User: The target is a DUF982 domain-containing protein: MTNAVSLLSIRRVLNEFCEENCLPIGCSTAVDAAKYLMRIASTEAVSGSMLRSALDQWMAERVPVAA

The starting nanobody, numbered sequentially: EVQLVESGGGLVQPGGSLTLSCAASGSIFSIIIMAWYRQAPGKKRELVAGITDDGTTLYMDSVKGRFTISRDNAKNSVYLQMNSLRAEDTAVYYCAALVIGPTFAEYWGQGTLVTVSS

The two are predicted to dock like this:
């Protein structure tokens, strides 16, 4: 059974993620996060809670410490 | 604030084609993703296809090879070309946008019905 992810769930997860990570909404990391969530929602059956976990993992794996 | 208007729905035979259009107005430069969702009677709404502001396209597996999403920046419009239509594609199709404002916000059109039936 495929669980569809609503845009409402994606919006909610993004806003919580950005607030908790102190990310300005318009910054490149926040925009990349939005695109990442849409990509996984289009290719996988995921729930809203799975979206946040995936996003946290994505953030931990992708962000280098900038000099 | 963004407004979305869908068009192009109708009745079509299996194997046929339709093109859906979604015209956007308002704060259109704040749109980062536009997408088509569909909802069949008694089913949950599901993502069909999406396109990002940089032109990257996304499709659910069941429509890959049959549906094509595109955009026309001059008309602020997004299109869904649906080919090789099947009975299971029958649904109300919704245009949606993810927008940057004070927070991320979502906007939806009213939907356009596609019926695939003999």
């Amino acid at each position: 059974m495929t669980n569809a992810v609503s845009l409402l769930s994606i919006r909610r997860v993004l806003n919580e993620f950005c607030e908790e990570n102190c990310l300005p909404i318009g910054c490149s990391t926040a925009v990349d996060a939005a695109k990442y969530l849409m990509r996984i929602a289009s290719t996988e059956a995921v729930s809203g809670s799975m979206l946040r976990s995936a996003l946290d993992q994505w953030m931990a794996e992708r962000v280098p410490v900038a000099a | 604030e963004v407004q979305l208007v869908e068009s192009g729905g109708g009745l079509v035979q299996p194997g046929g084609s339709l093109t859906l259009s979604c015209a956007a107005s308002g704060s259109i430069f704040s749109i980062i993703i536009m997408a088509w969702y569909r909802q069949a009677p008694g089913k949950k709404r599901e993502l069909v296809a999406g396109i990002t502001d940089d032109g990257t396209t996304l499709y659910m597996d069941s429509v890959k090879g049959r549906f094509t999403i595109s955009r026309d920046n001059a008309k602020n419009s997004v299109y869904l070309q649906m080919n090789s239509l099947r009975a299971e594609d029958t649904a109300v199709y919704y245009c949606a946008a993810l927008v940057i404002g004070p927070t991320f916000a979502e906007y939806w059109g009213q939907g356009t019905l596609v019926t695939v039936s003999s």

Expert: All structures and binding outcomes here are computed predictions, not measurements.

User: Suppose the binder carries A105S+E106D. Does it become a poorer binder?

Expert: No, it is predicted to be a better one, and both mutations carry forward. In CDR3, Asp106 gives up glutamate's hydrogen bond to the target's Leu8 backbone and forms a salt bridge with target Arg11. Position 105 only grazes Arg11 either way, so the charge pair is the likelier cause.

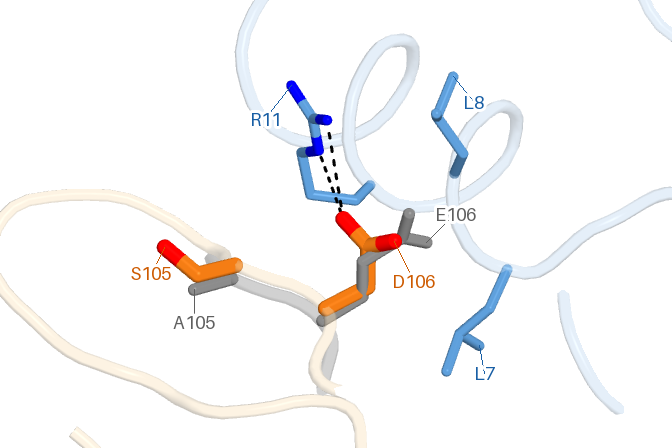
A105S+E106D near target Leu7, Leu8 and Arg11, with old side chains gray, new ones orange and target residues blue. In every panel, a dashed line is a polar contact in that particular model; the text goes by what most predictions agree on, which may be fewer bonds.

User: True or false: compared with the best design so far, L98F+F104Y changes binding very little.

Expert: False; predicted binding deteriorates sharply. In CDR3, Leu98 lies against target Leu7 and Arg11, and Phe104 against target Leu14, Asn15, Ile25, Ala30 and Ala34. The larger replacements may not fit, but the variant has no reliable pose to show why.

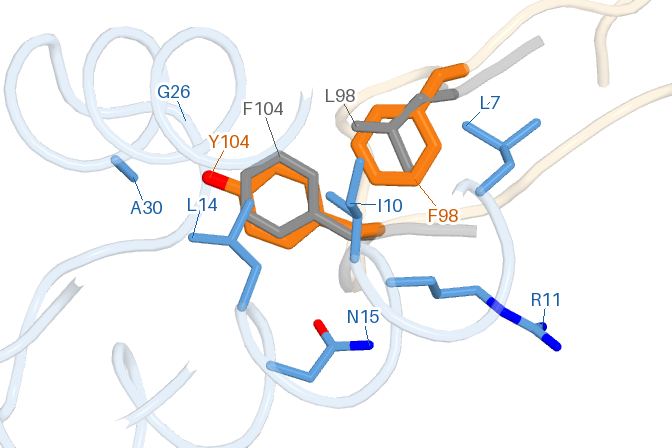
L98F+F104Y near target Leu7, Arg11, Leu14 and Asn15.

User: Would L58N+D106E be preferred over the best design so far?

Expert: No, it is predicted to bind worse. In CDR2, Asn58 contacts target Arg39 and Ser42, where leucine meets Met38 and Ser42. The binder's Glu106 regains the backbone hydrogen bond but loses the salt bridge. Either mutation could be responsible.

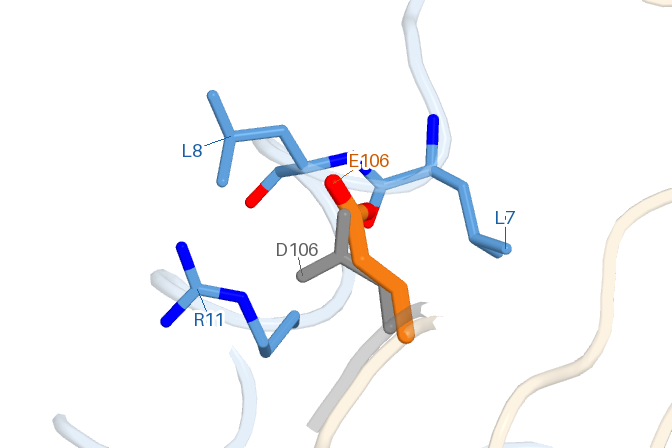
D106E near target Leu7, Leu8 and Arg11.

User: Suppose T56E+L58N is present. Does binding suffer?

Expert: No, predicted binding improves, making this the best design so far. In CDR2, Thr56 hardly reaches target Arg39, whereas the longer, negatively charged Glu56 forms a salt bridge with it. The binder's Asn58 only skims the target, so the new charge pair probably drives the gain.

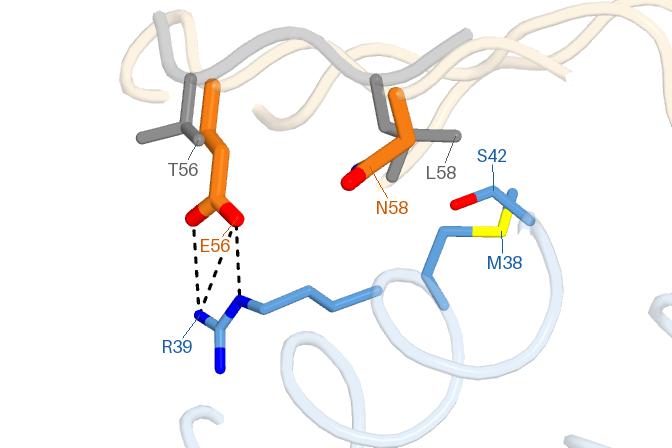
T56E+L58N near target Met38, Arg39 and Ser42.

User: True or false: adding E56G+D106E makes little difference.

Expert: False; modelled binding is far worse. The binder's Gly56 has no side chain to pair with target Arg39, and its Glu106 touches target Arg11 without a salt bridge. Losing both charge pairs plausibly explains the drop.

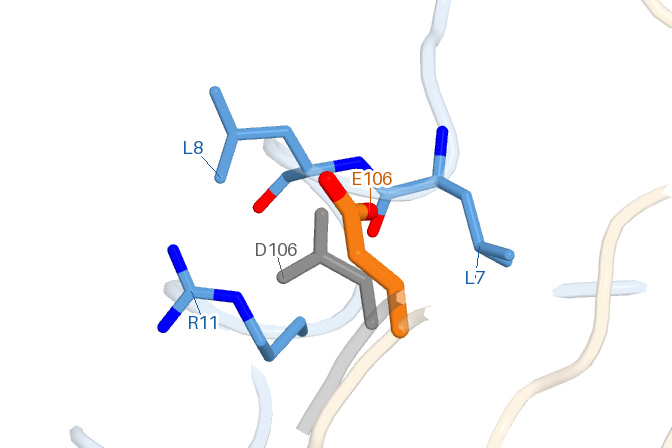
D106E beside target Leu7, Leu8 and Arg11.

User: Would an I33A+F104G design engage the target better?

Expert: No, the best design so far is predicted to bind far better. Ile33 in CDR1 rests on target Met38, and the binder's Phe104 covers the largely nonpolar patch around target Leu14. Trimming both probably removes too much hydrophobic contact, though no dependable pose emerges.

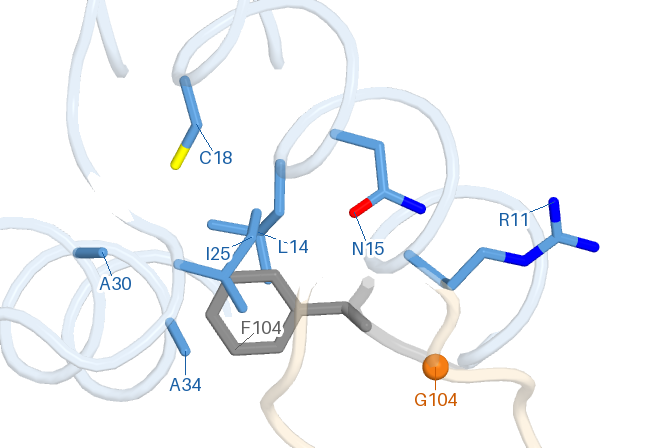
F104G laid onto the earlier design's pose, near target Leu14, Ile25, Ala30 and Ala34.

User: Suppose the mutations are Y59S+D106F. Is the binder poorer?

Expert: Yes, much poorer in the prediction. The binder's Phe106 keeps only target Leu7, losing Leu8 and the Arg11 salt bridge, which an uncharged ring cannot form. In CDR2, Tyr59 merely brushes target Ser42 and serine makes no lasting contact, so position 106 is the likelier cause.

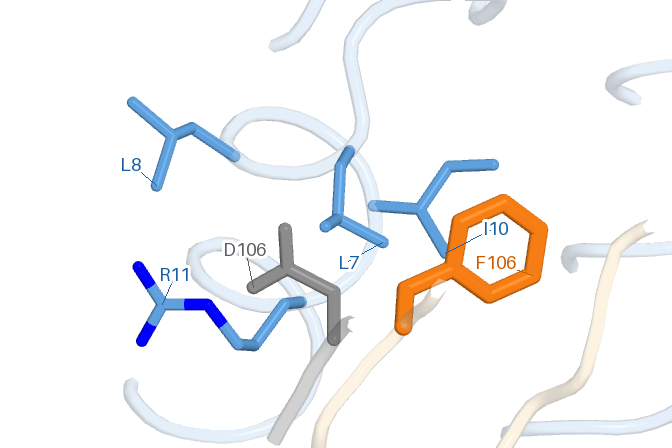
D106F near target Leu7, Leu8, Ile10 and Arg11.

User: True or false: T52S+Y59L changes binding very little.

Expert: True, as predicted, and neither mutation is kept. In CDR2, Ser52 lies against target Lys35 as threonine does, and Leu59 stays at the fringe of target Ser42. Neither the threonine methyl nor the tyrosine ring seems essential.

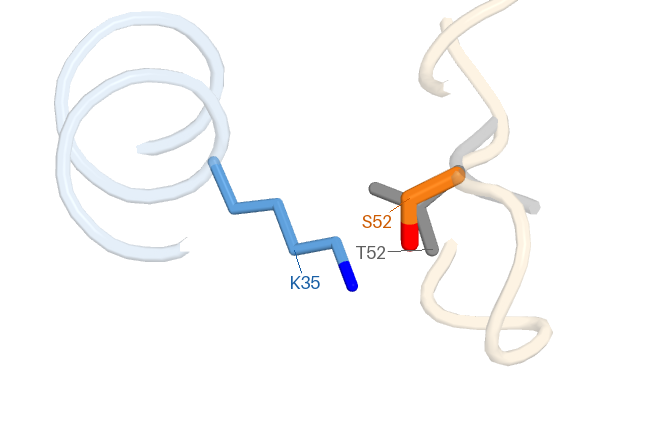
T52S beside target Lys35.

User: Would F104I+S105Q be preferred over the best design so far?

Expert: No, its predicted binding is far weaker. The binder's Ile104 touches target Arg11, Leu14 and Asn15, but loses Ile25, Ala30, Ala34 and the backbone hydrogen bond to Asn15. A shorter, branched side chain apparently cannot span this patch. Binder position 105 remains peripheral.

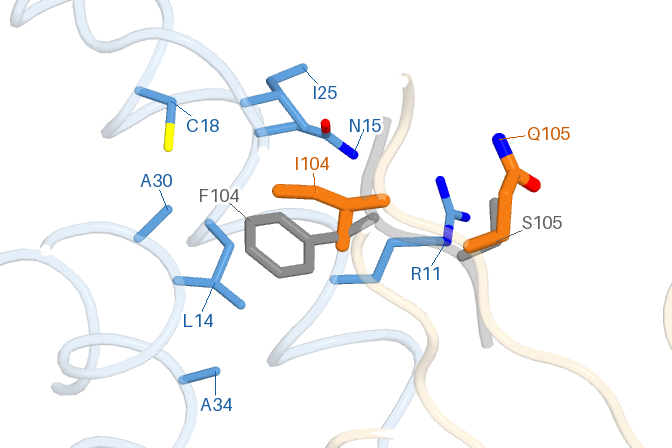
F104I+S105Q near target Arg11, Leu14, Asn15 and Ile25.

User: Suppose G50N+T103R is added. Does the binder get worse?

Expert: No, it is expected to bind better and becomes the best design so far. In CDR2, Gly50 scarcely meets target Met38, while Asn50 rests against it and hydrogen-bonds to target Ser42. In CDR3, Arg103 settles against target Asn15, which threonine only grazes. Both add reach, and either may contribute.

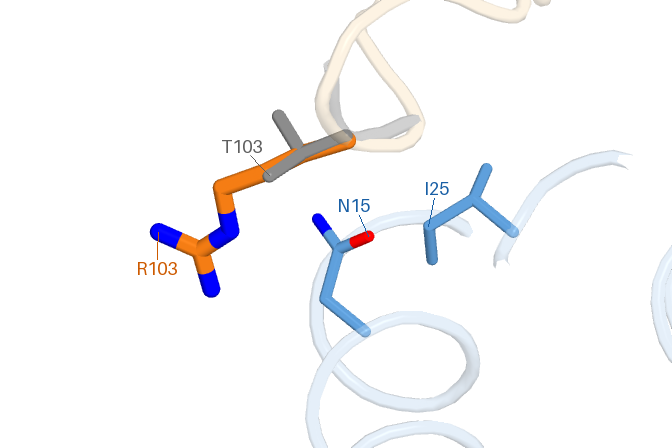
T103R near target Asn15 and Ile25.

User: True or false: N50G+N58E leaves binding much the same.

Expert: False; computed binding deteriorates. The binder's Gly50 loses target Met38 and Ser42. Its Glu58 picks up a hydrogen bond to Ser42 and still contacts target Arg39, but without a salt bridge, and apparently does not compensate.

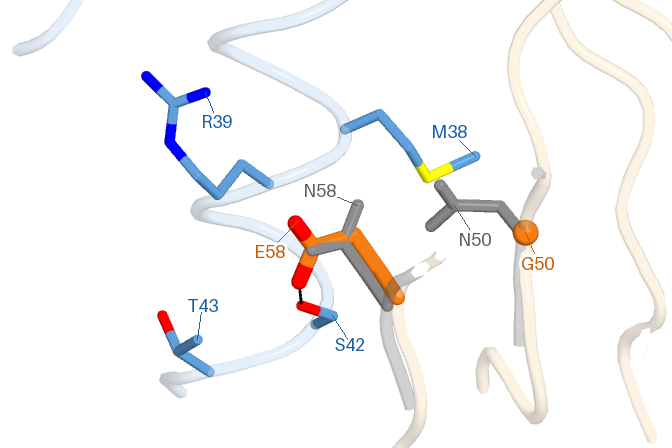
N50G+N58E near target Met38, Arg39, Ser42 and Thr43.

User: Would N50Y+T52W be the better choice?

Expert: No, it is predicted to bind far worse. The binder's Tyr50 still hydrogen-bonds to target Ser42, and its Trp52 extends from target Lys35 to Ala34 and Met38. However, the binder's Ile33 loses target Lys35, and its framework Leu47 loses target Met38 and Ala41. The bulky rings may displace their neighbors.

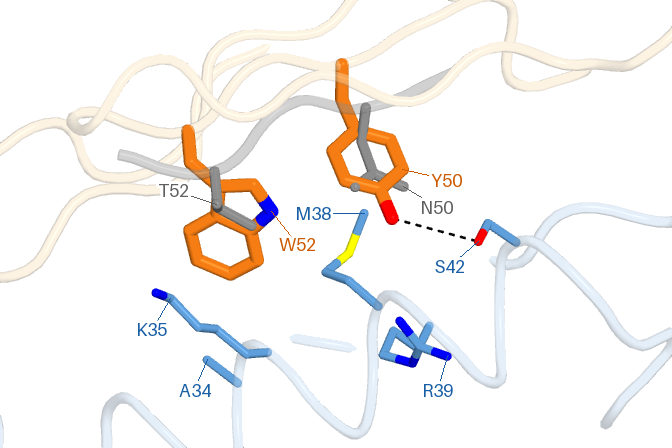
N50Y+T52W near target Ala34, Lys35, Met38 and Ser42.

User: Suppose the design has D53Q+F104L. Is it a poorer binder?

Expert: Yes, predicted binding falls steeply. In CDR2, neutral Gln53 loses aspartate's salt bridge with target Lys35. The binder's Leu104 keeps target Leu14, Asn15 and Ile25 but misses Arg11, Ala30 and Ala34. Both losses could matter.

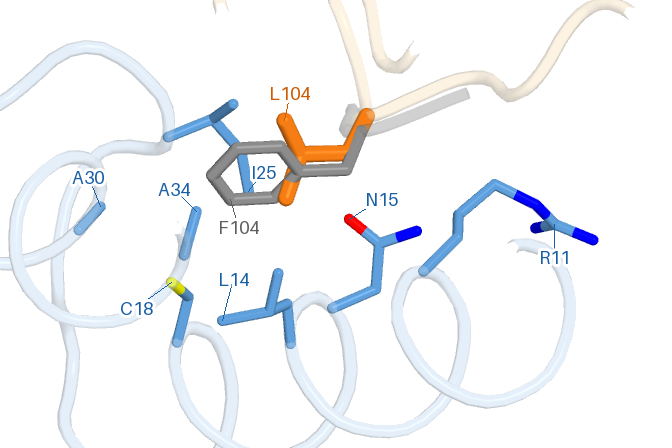
F104L near target Leu14, Asn15, Ile25, Ala30 and Ala34.

User: True or false: N50G+D106E has little effect.

Expert: False; modelled binding weakens. The binder's Glu106 retains the salt bridge with target Arg11 this time, while its Gly50 loses the hydrogen bond to target Ser42 and most contact with Met38. That points toward position 50 without isolating it.

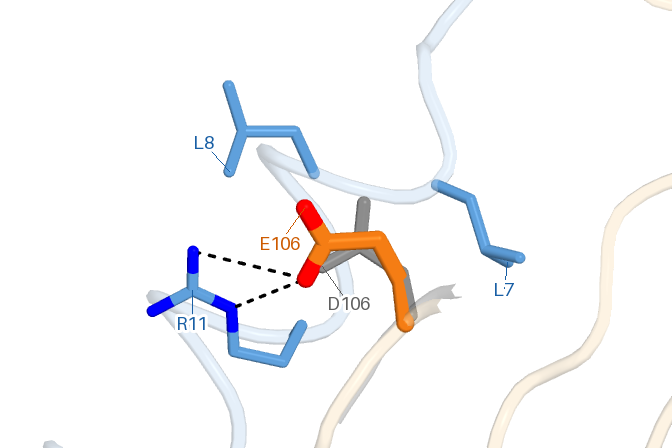
D106E with target Leu7, Leu8 and Arg11.

User: Would E56D+L98E be preferred for engaging the target?

Expert: No, it is expected to bind far worse. The binder's Asp56 preserves the salt bridge with target Arg39, but its Glu98 loses leucine's packing against target Leu7 and Arg11. A charge probably suits this spot poorly, even with arginine nearby. The hydrogen bond from binder Asn50 to target Ser42 also disappears.

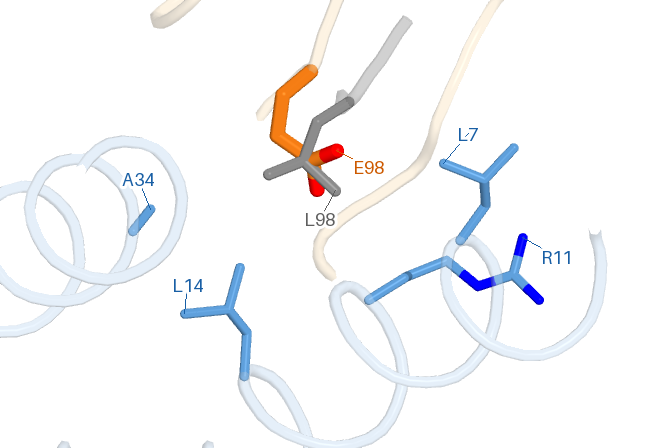
L98E near target Leu7, Arg11, Leu14 and Ala34.

User: Suppose N50S+E56N is present. Is binding poorer?

Expert: Yes, it is predicted to be poorer. The binder's shorter Ser50 keeps target Met38 but lacks the hydrogen bond to Ser42, and its uncharged Asn56 loses target Arg39. Either missing polar link could account for the decline.

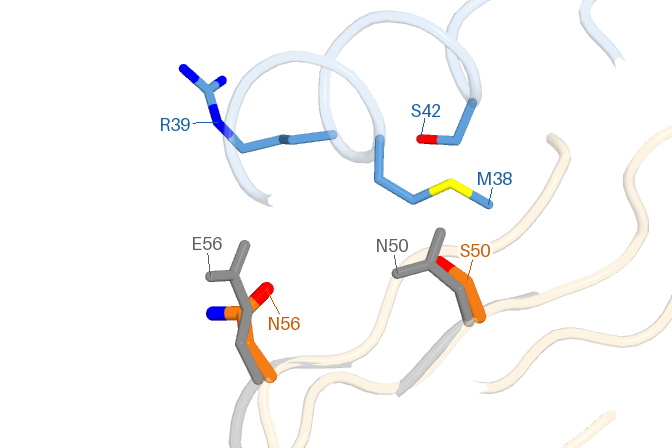
N50S+E56N near target Met38, Arg39 and Ser42.

User: Which design is best overall?

Expert: The one carrying G50N+T56E+L58N+T103R+A105S+E106D. It is predicted to bind far better than the start, with moderate confidence in its interface.

Its sequence: EVQLVESGGGLVQPGGSLTLSCAASGSIFSIIIMAWYRQAPGKKRELVANITDDGETNYMDSVKGRFTISRDNAKNSVYLQMNSLRAEDTAVYYCAALVIGPRFSDYWGQGTLVTVSS

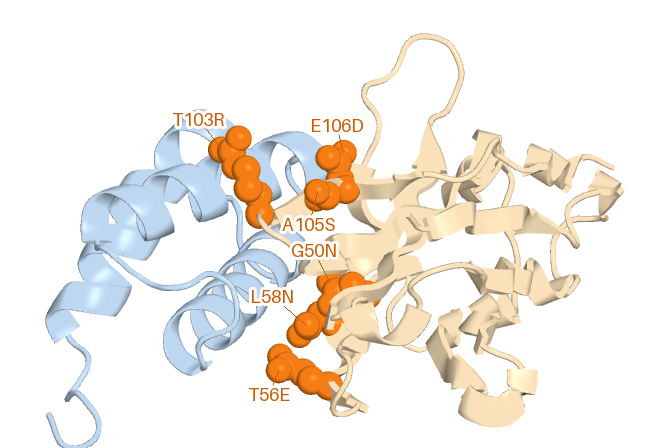
The final complex, with the target pale blue, the binder pale orange and side chains that differ from the start as orange spheres.

User: What does this target want from a binder?

Expert: The predictions favor hydrophobic contacts flanked by acidic side chains, though mutations come in pairs, so individual roles are inferred. In CDR3, Phe104 spans the patch formed by target Leu14, Ile25, Ala30 and Ala34. The binder's Leu98, Tyr37 and Trp108 meet target Leu7, while its Ile33 and Leu47 cover target Met38.

The target's positive charges each find a partner: binder Asp53 and Asp54 pair with Lys35, Glu56 with Arg39, and Asp106 with Arg11, more consistently than glutamate does there. At binder position 50, a medium-sized polar asparagine reaches target Met38 and Ser42. Binder positions 52 and 59 tolerate serine and leucine, respectively.

The predictions disfavor designs that replace the binder's Phe104 or Leu98, remove its salt-bridging acids, shrink Asn50, or put large rings at both 50 and 52.